# Design review: a minibinder for a cupin type-1 domain-containing protein

The target is a cupin type-1 domain-containing protein from Blastopirellula marina, possibly a single domain of it.

Target sequence: MDIVNLNDAPPFTTKDGSEIRELLAHRNSCIEKQSLAEARLPPGTSTTAHYHPKTEEIYYITHGQGRMQIGDELKDVVVGDSIAIPPGQVHQITNTGSETLRLLCCCAPAYEHDDTILVEPEEG

Starting binder: LERLLKNMGIKGKEDFSEEEIEKIIKAALEKLEEQENLEEDIEVKEPDGPFLLDAWRVPQKKTINANLYIKTKDGKRLWINIELEEEER

Predicted structure:
Amino acid sequence: MDIVNLNDAPPFTTKDGSEIRELLAHRNSCIEKQSLAEARLPPGTSTTAHYHPKTEEIYYITHGQGRMQIGDELKDVVVGDSIAIPPGQVHQITNTGSETLRLLCCCAPAYEHDDTILVEPEEG
Amino acid sequence: LERLLKNMGIKGKEDFSEEEIEKIIKAALEKLEEQENLEEDIEVKEPDGPFLLDAWRVPQKKTINANLYIKTKDGKRLWINIELEEEER
């Protein structure tokens, strides 16, 4: 039985700049078709805008608050919100609160780094 | 161990030069050496299961990151994050 506790998952920084704890994916479990991770963003930080050609994502906000952008649409998000991100849609989330923003990321098909395409931003 | 890592390949390697790939592999080996006390207690022998070595760039930080996943014969999973600066400071 493959069980991963969030507190035992080592953090790493992913392509979009967020701190990721990969919980279940094909790399560490018997799950092949989807993946689950937690992302964390310090106050005032954002992911780099990006999209996934193949993968659809669900973000589920567990702590803090933020501002989600998908395409031209901008929405404030809070604990308990679920956010649907279709494949190919450029998206970016910003921590607008004073505590660490924490959210679950569900991906189907499972997350792959090469399926994450960063949008070349204006240099800051 | 180095030969094994090179034979398995690196996911994302097409985004990196051969020089960068060598640096990633060397960093992975160094991180494994930091686990030497762990080897004595839980025995991480020459990897006997599949290695997964994923590598990617993080432009916000100007780093190269990689994850090395090792599954030992006794069922322990080792999960090593590697972070390299693309240039010093």

All structures and binding changes described here are computational predictions, not experimental observations.

## Round 1

The binder's Trp79, which rests against target Pro10 and Glu22, changes to Gln. The modelled interface improves over the starting design, and this variant becomes the reference. Gln79 keeps only the Pro10 contact, while binder Tyr69 now packs against target Glu22. The slimmer side chain may give Tyr69 room to settle.

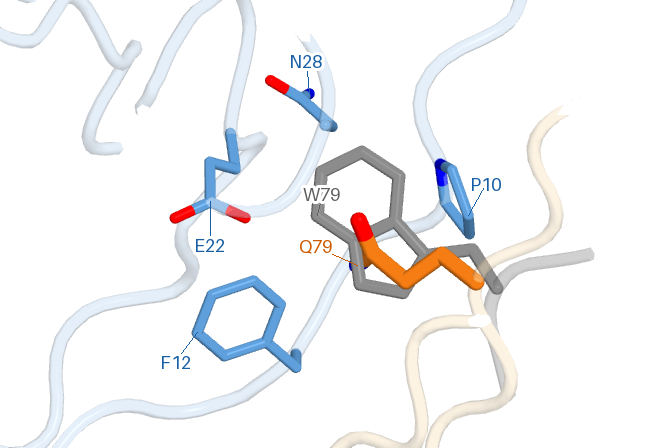
Trp79 to Gln, with the old side chain in gray, the new one in orange, and target Pro10, Phe12, Glu22 and Asn28 in blue. Throughout, dashed lines are the polar contacts of just the one model drawn; the text counts only contacts that most of the models share.

## Round 2

Asp41 to Ser replaces a residue on binder strand 2 that has no stable target contact. Predicted binding is essentially unchanged, so the reference stays. Ser41 finds no partner either, and binder Arg77 loses its salt bridge to target Asp2 at no evident cost.

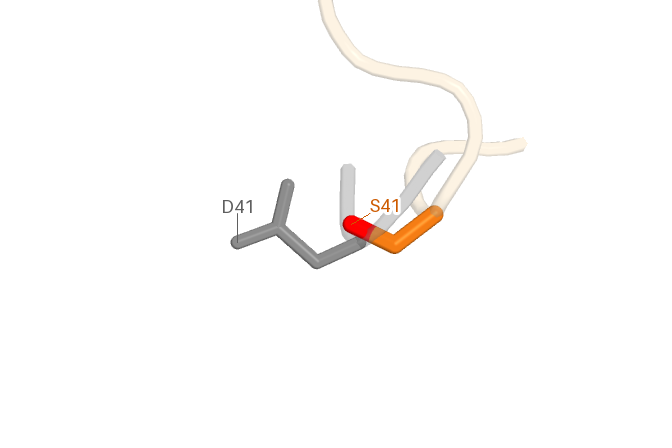
Asp41 to Ser, with no target residue near enough to draw.

## Round 3

Leu5 to Ile, in a binder loop, accompanies Gly9 to Asn on strand 1; neither original residue engages the target steadily. The pair is predicted to be advantageous and is carried forward. Asn9 lies against target Pro10 and Pro11 and hydrogen-bonds to the Pro11 backbone, while binder Lys11 trades its salt bridge with target Glu112 for contact with Pro10. Ile5 stays off the interface, making Asn9 the likelier contributor, though neither is tested alone.

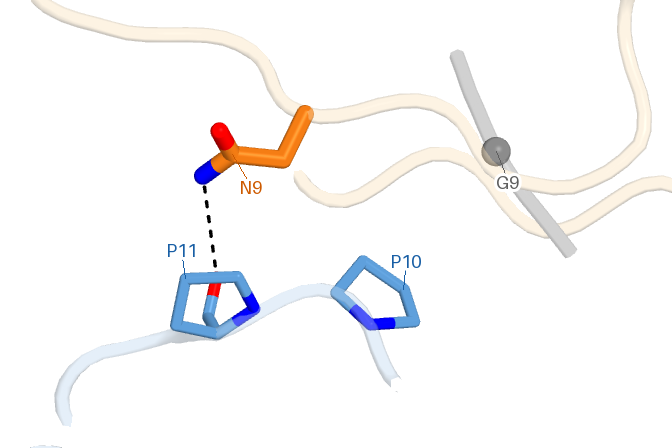
Gly9 to Asn beside target Pro10 and Pro11, with the old binder overlaid on the new pose.

## Round 4

Arg57 to Ala shortens a side chain on binder strand 3 that only grazes target Lys15. The substitution is predicted to be tolerated, with no gain, and is not kept. Ala57 brushes the same residue, suggesting that the long, charged side chain adds little.

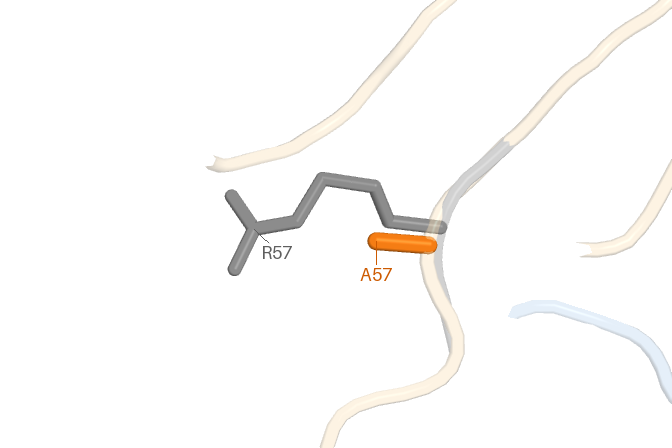
Arg57 to Ala, with no target residue in drawing range.

## Round 5

Binder Asp41 changes to Gln and Asp54 to Asn. Asp41 now skims target Lys15, while Asp54, on strand 3, forms a salt bridge with target Arg27 and touches target His113. The modelled interface holds level, and the reference stands. Gln41 hydrogen-bonds to Arg27, but Asn54 nearly loses both partners. The new bond may offset the lost charge pair.

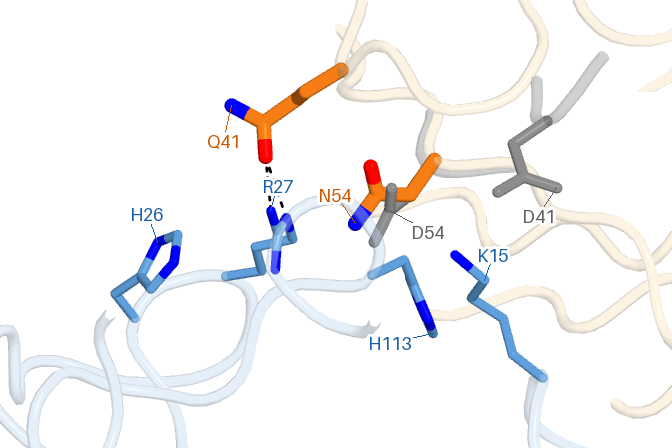
Asp54 to Asn and Asp41 to Gln among target Lys15, His26, Arg27 and His113.

## Round 6

Binder Lys11, lying against target Pro10, changes to Arg. By the model, the variant is less likely to bind, and it is set aside. Arg11 keeps that contact and adds target Val4, so the contacts do not explain the decline.

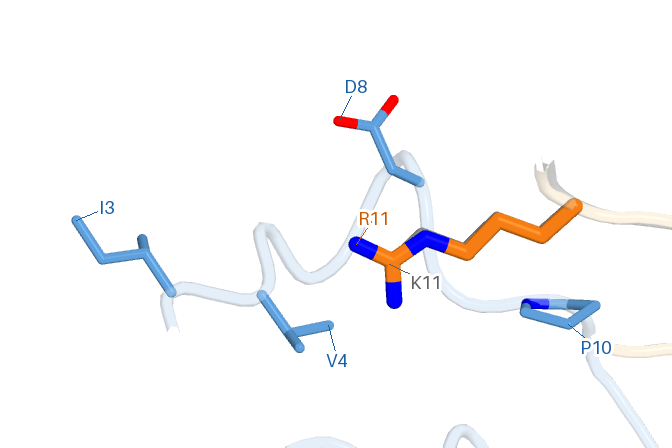
Lys11 to Arg near target Ile3, Val4, Asp8 and Pro10.

## Round 7

Arg57 to Asp and Val58 to Ile alter binder neighbours that respectively graze target Lys15 and rest on target Thr13. Together they are predicted to be severely damaging, and both are dropped. The binder can no longer be placed reliably. Since Ala57 is tolerated, the added negative charge or the extra bulk at 58 is a likelier cause than losing arginine.

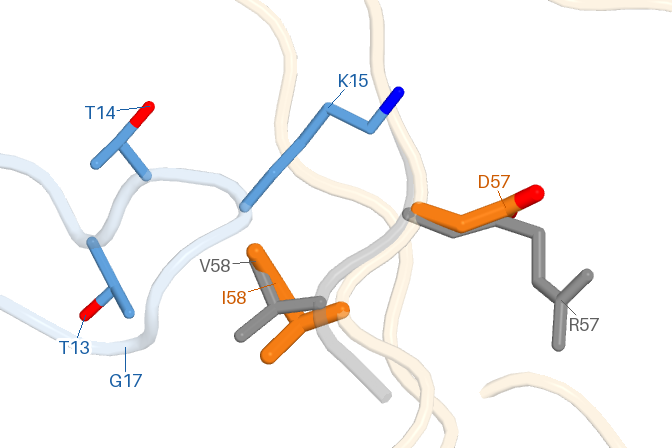
Val58 to Ile and Arg57 to Asp by target Thr13, Thr14, Lys15 and Gly17.

## Round 8

Asp41 to Ser returns, now in a binder whose Asp41 lightly touches target Lys15. The modelled interface improves, and Ser41 joins the reference. Its hydroxyl can explain a new hydrogen bond to target Arg27, absent in round 2. The round 3 substitutions may have shifted the binder enough to bring this partner within reach.

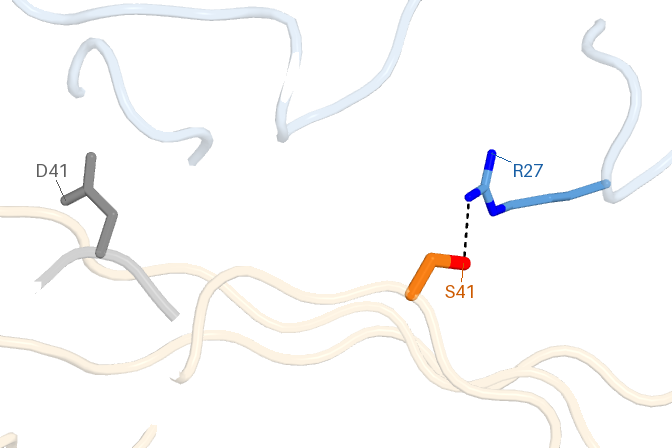
Asp41 to Ser beside target Arg27, with the old binder overlaid on the new pose.

## Round 9

Lys31 to Arg, on binder helix 1 and off the interface, comes with Leu52 to Asn on strand 3, where leucine leans on target Arg27. The modelled interface deteriorates sharply, and neither is kept. Arg31 makes no steady contact, Asn52 scarcely reaches Arg27, and binder Asn81 loses its hydrogen bonds to the target backbone at Pro10 and Pro11. Lost leucine packing is a plausible cause, though not isolated here.

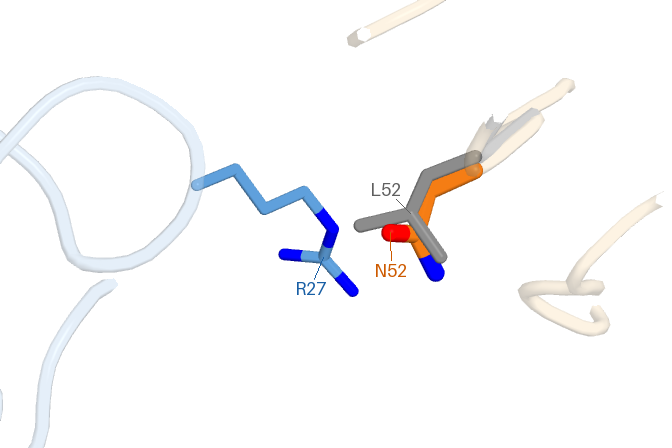
Leu52 to Asn beside target Arg27.

## Round 10

Leu52 to Asn again replaces a partner of target Arg27, this time with Glu88 to Lys at a binder loop position lacking stable contacts. This variant is much less likely to bind, by the model, and is discarded. Neither new residue holds the target, and binder Lys61 loses its hydrogen bond to target Thr13. Suspicion falls on the shared substitution.

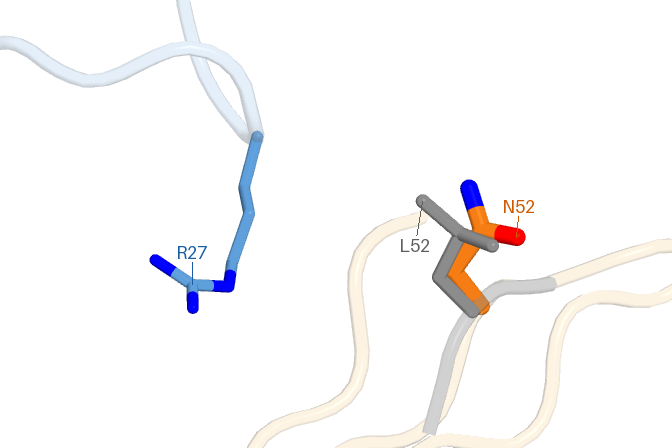
Leu52 to Asn, shown with target Arg27.

## Round 11

Binder Leu52, against target Arg27, changes to Asn alone. The substitution is predicted to be highly damaging by itself, so leucine stays. Asn52 still contacts Arg27, but the bond from binder Lys61 to target Thr13 disappears again. Proximity is apparently not enough: a nonpolar leucine probably covers the arginine's hydrocarbon stem better than a polar amide can.

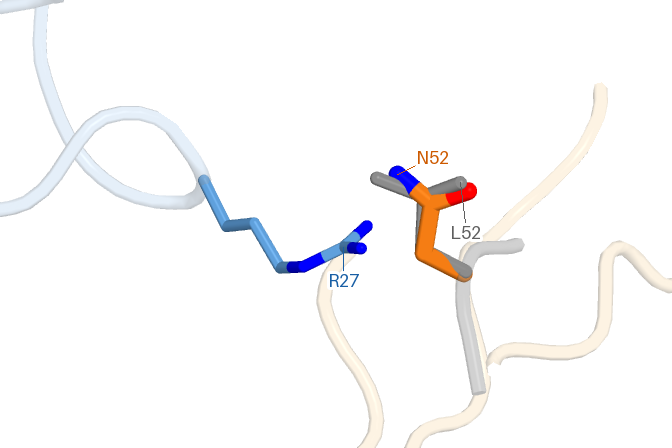
The single substitution Leu52 to Asn next to target Arg27.

## Round 12

Val44 to Ile, at a noncontacting position on binder strand 2, joins Leu52 to Asn at the contact with target Arg27. The modelled interface deteriorates, though less steeply than with Asn52 alone, and the reference is retained. Neither new residue touches the target steadily. Ile44 may compensate a little, but the contacts do not show how.

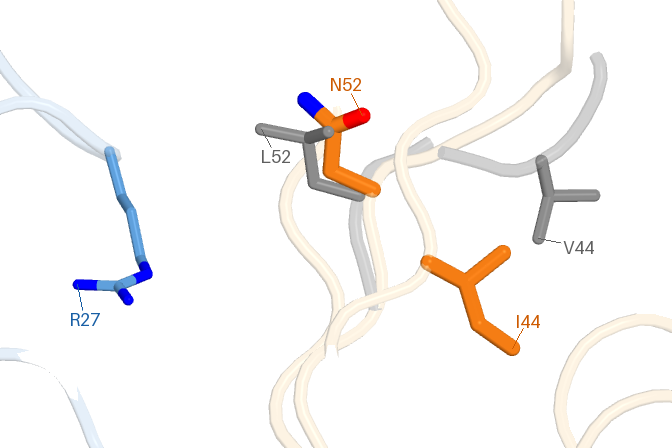
Leu52 to Asn and Val44 to Ile, with target Arg27.

## Round 13

Asn67 to Gln lengthens a residue on binder strand 4 that touches target Phe12, while Gln79 to Trp restores the original residue by target Pro10. The model makes binding far less likely, and the pair is rejected. Gln67 adds a hydrogen bond to target His113, and Trp79 meets target Glu22 and Asn28, but binder Asn9 loses its hold on target Pro10 and Pro11. Bulk at 79 may be responsible, consistent with round 1, although Gln67 could contribute.

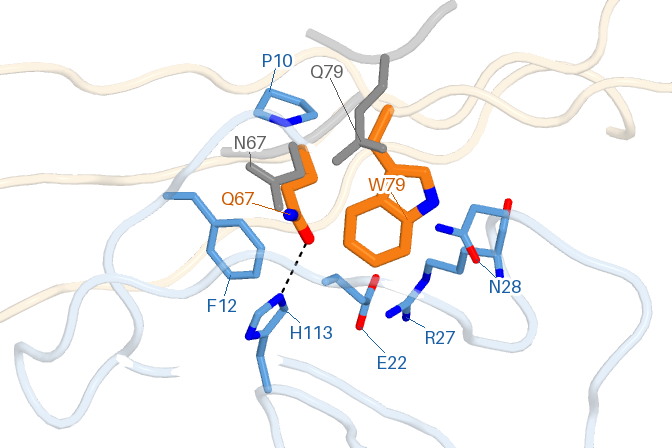
Gln79 to Trp and Asn67 to Gln among target Pro10, Phe12, Glu22, Asn28 and His113.

## Round 14

Binder Asn67 changes to Asp and Tyr69 to Arg. Asn67 sits against target Phe12; Tyr69, on the same strand, hydrogen-bonds to target Glu22 and contacts target Arg27. The combination is predicted to be very damaging and goes no further. Arg69 forms a salt bridge with Glu22, but Asp67 leaves Phe12. A carboxylate may suit that aromatic surface poorly, and the new charge pair may not replace tyrosine's ring packing.

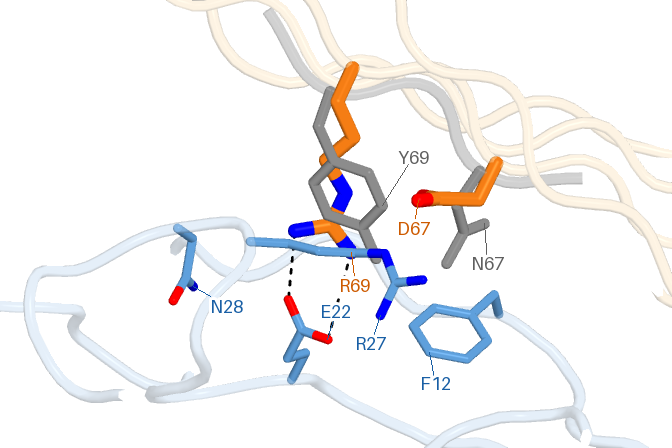
Tyr69 to Arg and Asn67 to Asp near target Phe12, Glu22, Arg27 and Asn28.

## Round 15

Trp56 to Phe is paired with Tyr69 to Lys. On binder strand 3, Trp56 touches target Phe12, Thr14, Lys15 and His113 and hydrogen-bonds to the target's Thr13 backbone; Tyr69 spans target Glu22 and Arg27. The modelled interface deteriorates drastically, leaving the reference in place. No dependable binding arrangement emerges. Phenylalanine lacks the indole's hydrogen-bond donor and lysine lacks a ring, so either could be responsible.

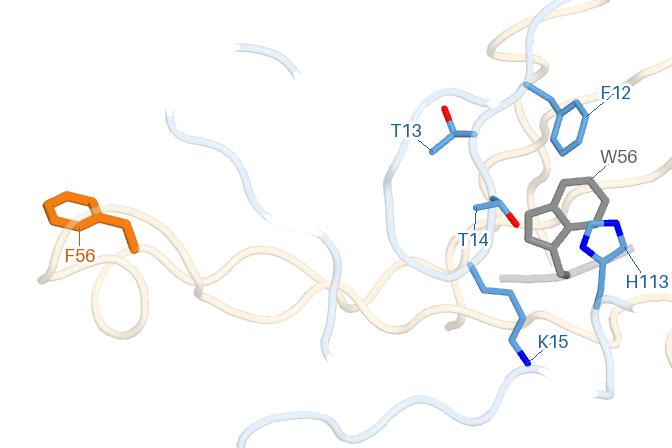
Trp56 to Phe, overlaid on the earlier pose, with target Phe12, Thr13, Thr14, Lys15 and His113.

## Round 16

Glu2 to Lys reverses a charge in a binder loop, at a position with no lasting target contact. The variant is more likely to bind, by the model, and becomes the reference. Lys2 also stays off the target. Elsewhere, binder Glu40 gains contacts with target His113 and Asp114, and binder Glu39 loses a salt bridge to target Lys15. The benefit seems indirect, and its cause is unclear.

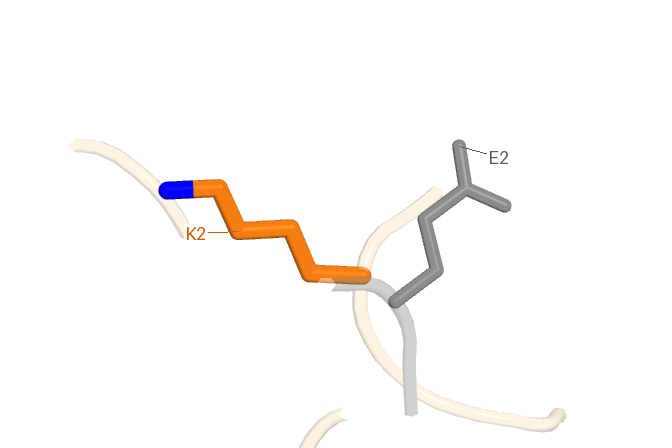
Glu2 to Lys, with no target residue close enough to show.

## Round 17

Pro59 to Glu replaces a binder loop residue that rests on target Leu118. The substitution is predicted to be strongly damaging, so proline remains. Glu59 has no steady partner, and binder Gln60 loses its hydrogen bond to the backbone of target Asp16. Proline probably supplies both a nonpolar contact and the rigidity that positions its neighbour.

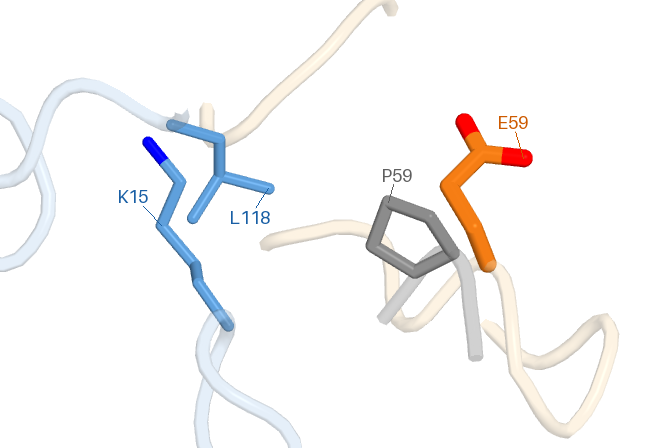
Pro59 to Glu near target Lys15 and Leu118.

## Round 18

Binder Lys11, now against target Asp8 and Pro10, changes to Asn. The modelled interface deteriorates, and lysine is retained. Asn11 keeps Pro10 and hydrogen-bonds to the Asp8 backbone, but binder Glu40 loses its packing against target His113 and Asp114. Since arginine also does worse here, lysine's shape may matter beyond its charge.

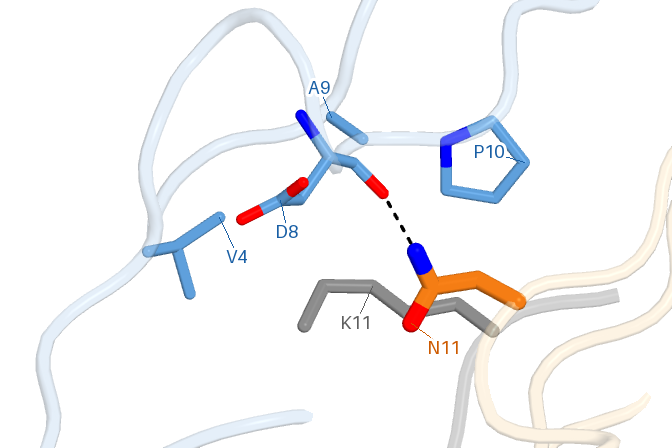
Lys11 to Asn beside target Val4, Asp8, Ala9 and Pro10.

## What the predictions favor

The best design carries Glu2 to Lys, Leu5 to Ile, Gly9 to Asn, Asp41 to Ser and Trp79 to Gln. By the model, it is far more likely to bind than the start, and its interface is confidently placed.

Final binder: LKRLIKNMNIKGKEDFSEEEIEKIIKAALEKLEEQENLEESIEVKEPDGPFLLDAWRVPQKKTINANLYIKTKDGKRLQINIELEEEER

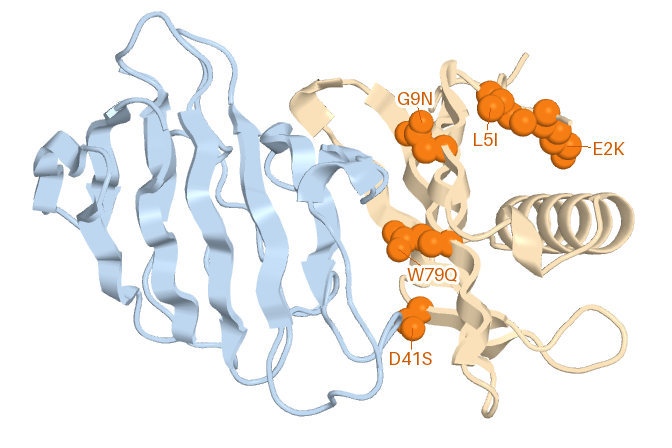
The final complex, with the target pale blue, the binder pale orange and substituted side chains as orange spheres.

The predictions favor a binder sheet with aromatic and nonpolar anchors: Trp56 between the target's Phe12 to Lys15 stretch and His113, Tyr69 against target Glu22, and Leu52 on target Arg27, whose charge pairs with binder Asp54. In the adjoining loop, a rigid Pro59 meets target Leu118, while binder Gln60 and Lys61 supply hydrogen bonds. Single substitutions support Leu52 and Pro59; the case for Trp56 and Tyr69 rests on contacts and paired changes.

Around target Pro10 to Phe12, the model favors neutral amides at binder positions 9, 67, 79 and 81, with lysine at 11. Binder Lys2 seems to help indirectly, and Ser41 depends on context, its hydrogen bond being absent from the final interface. The predictions argue against asparagine at 52, glutamate at 59, tryptophan at 79, arginine or asparagine at 11, and Asp57 combined with Ile58. They also caution against trading established packing for an extra hydrogen bond or salt bridge.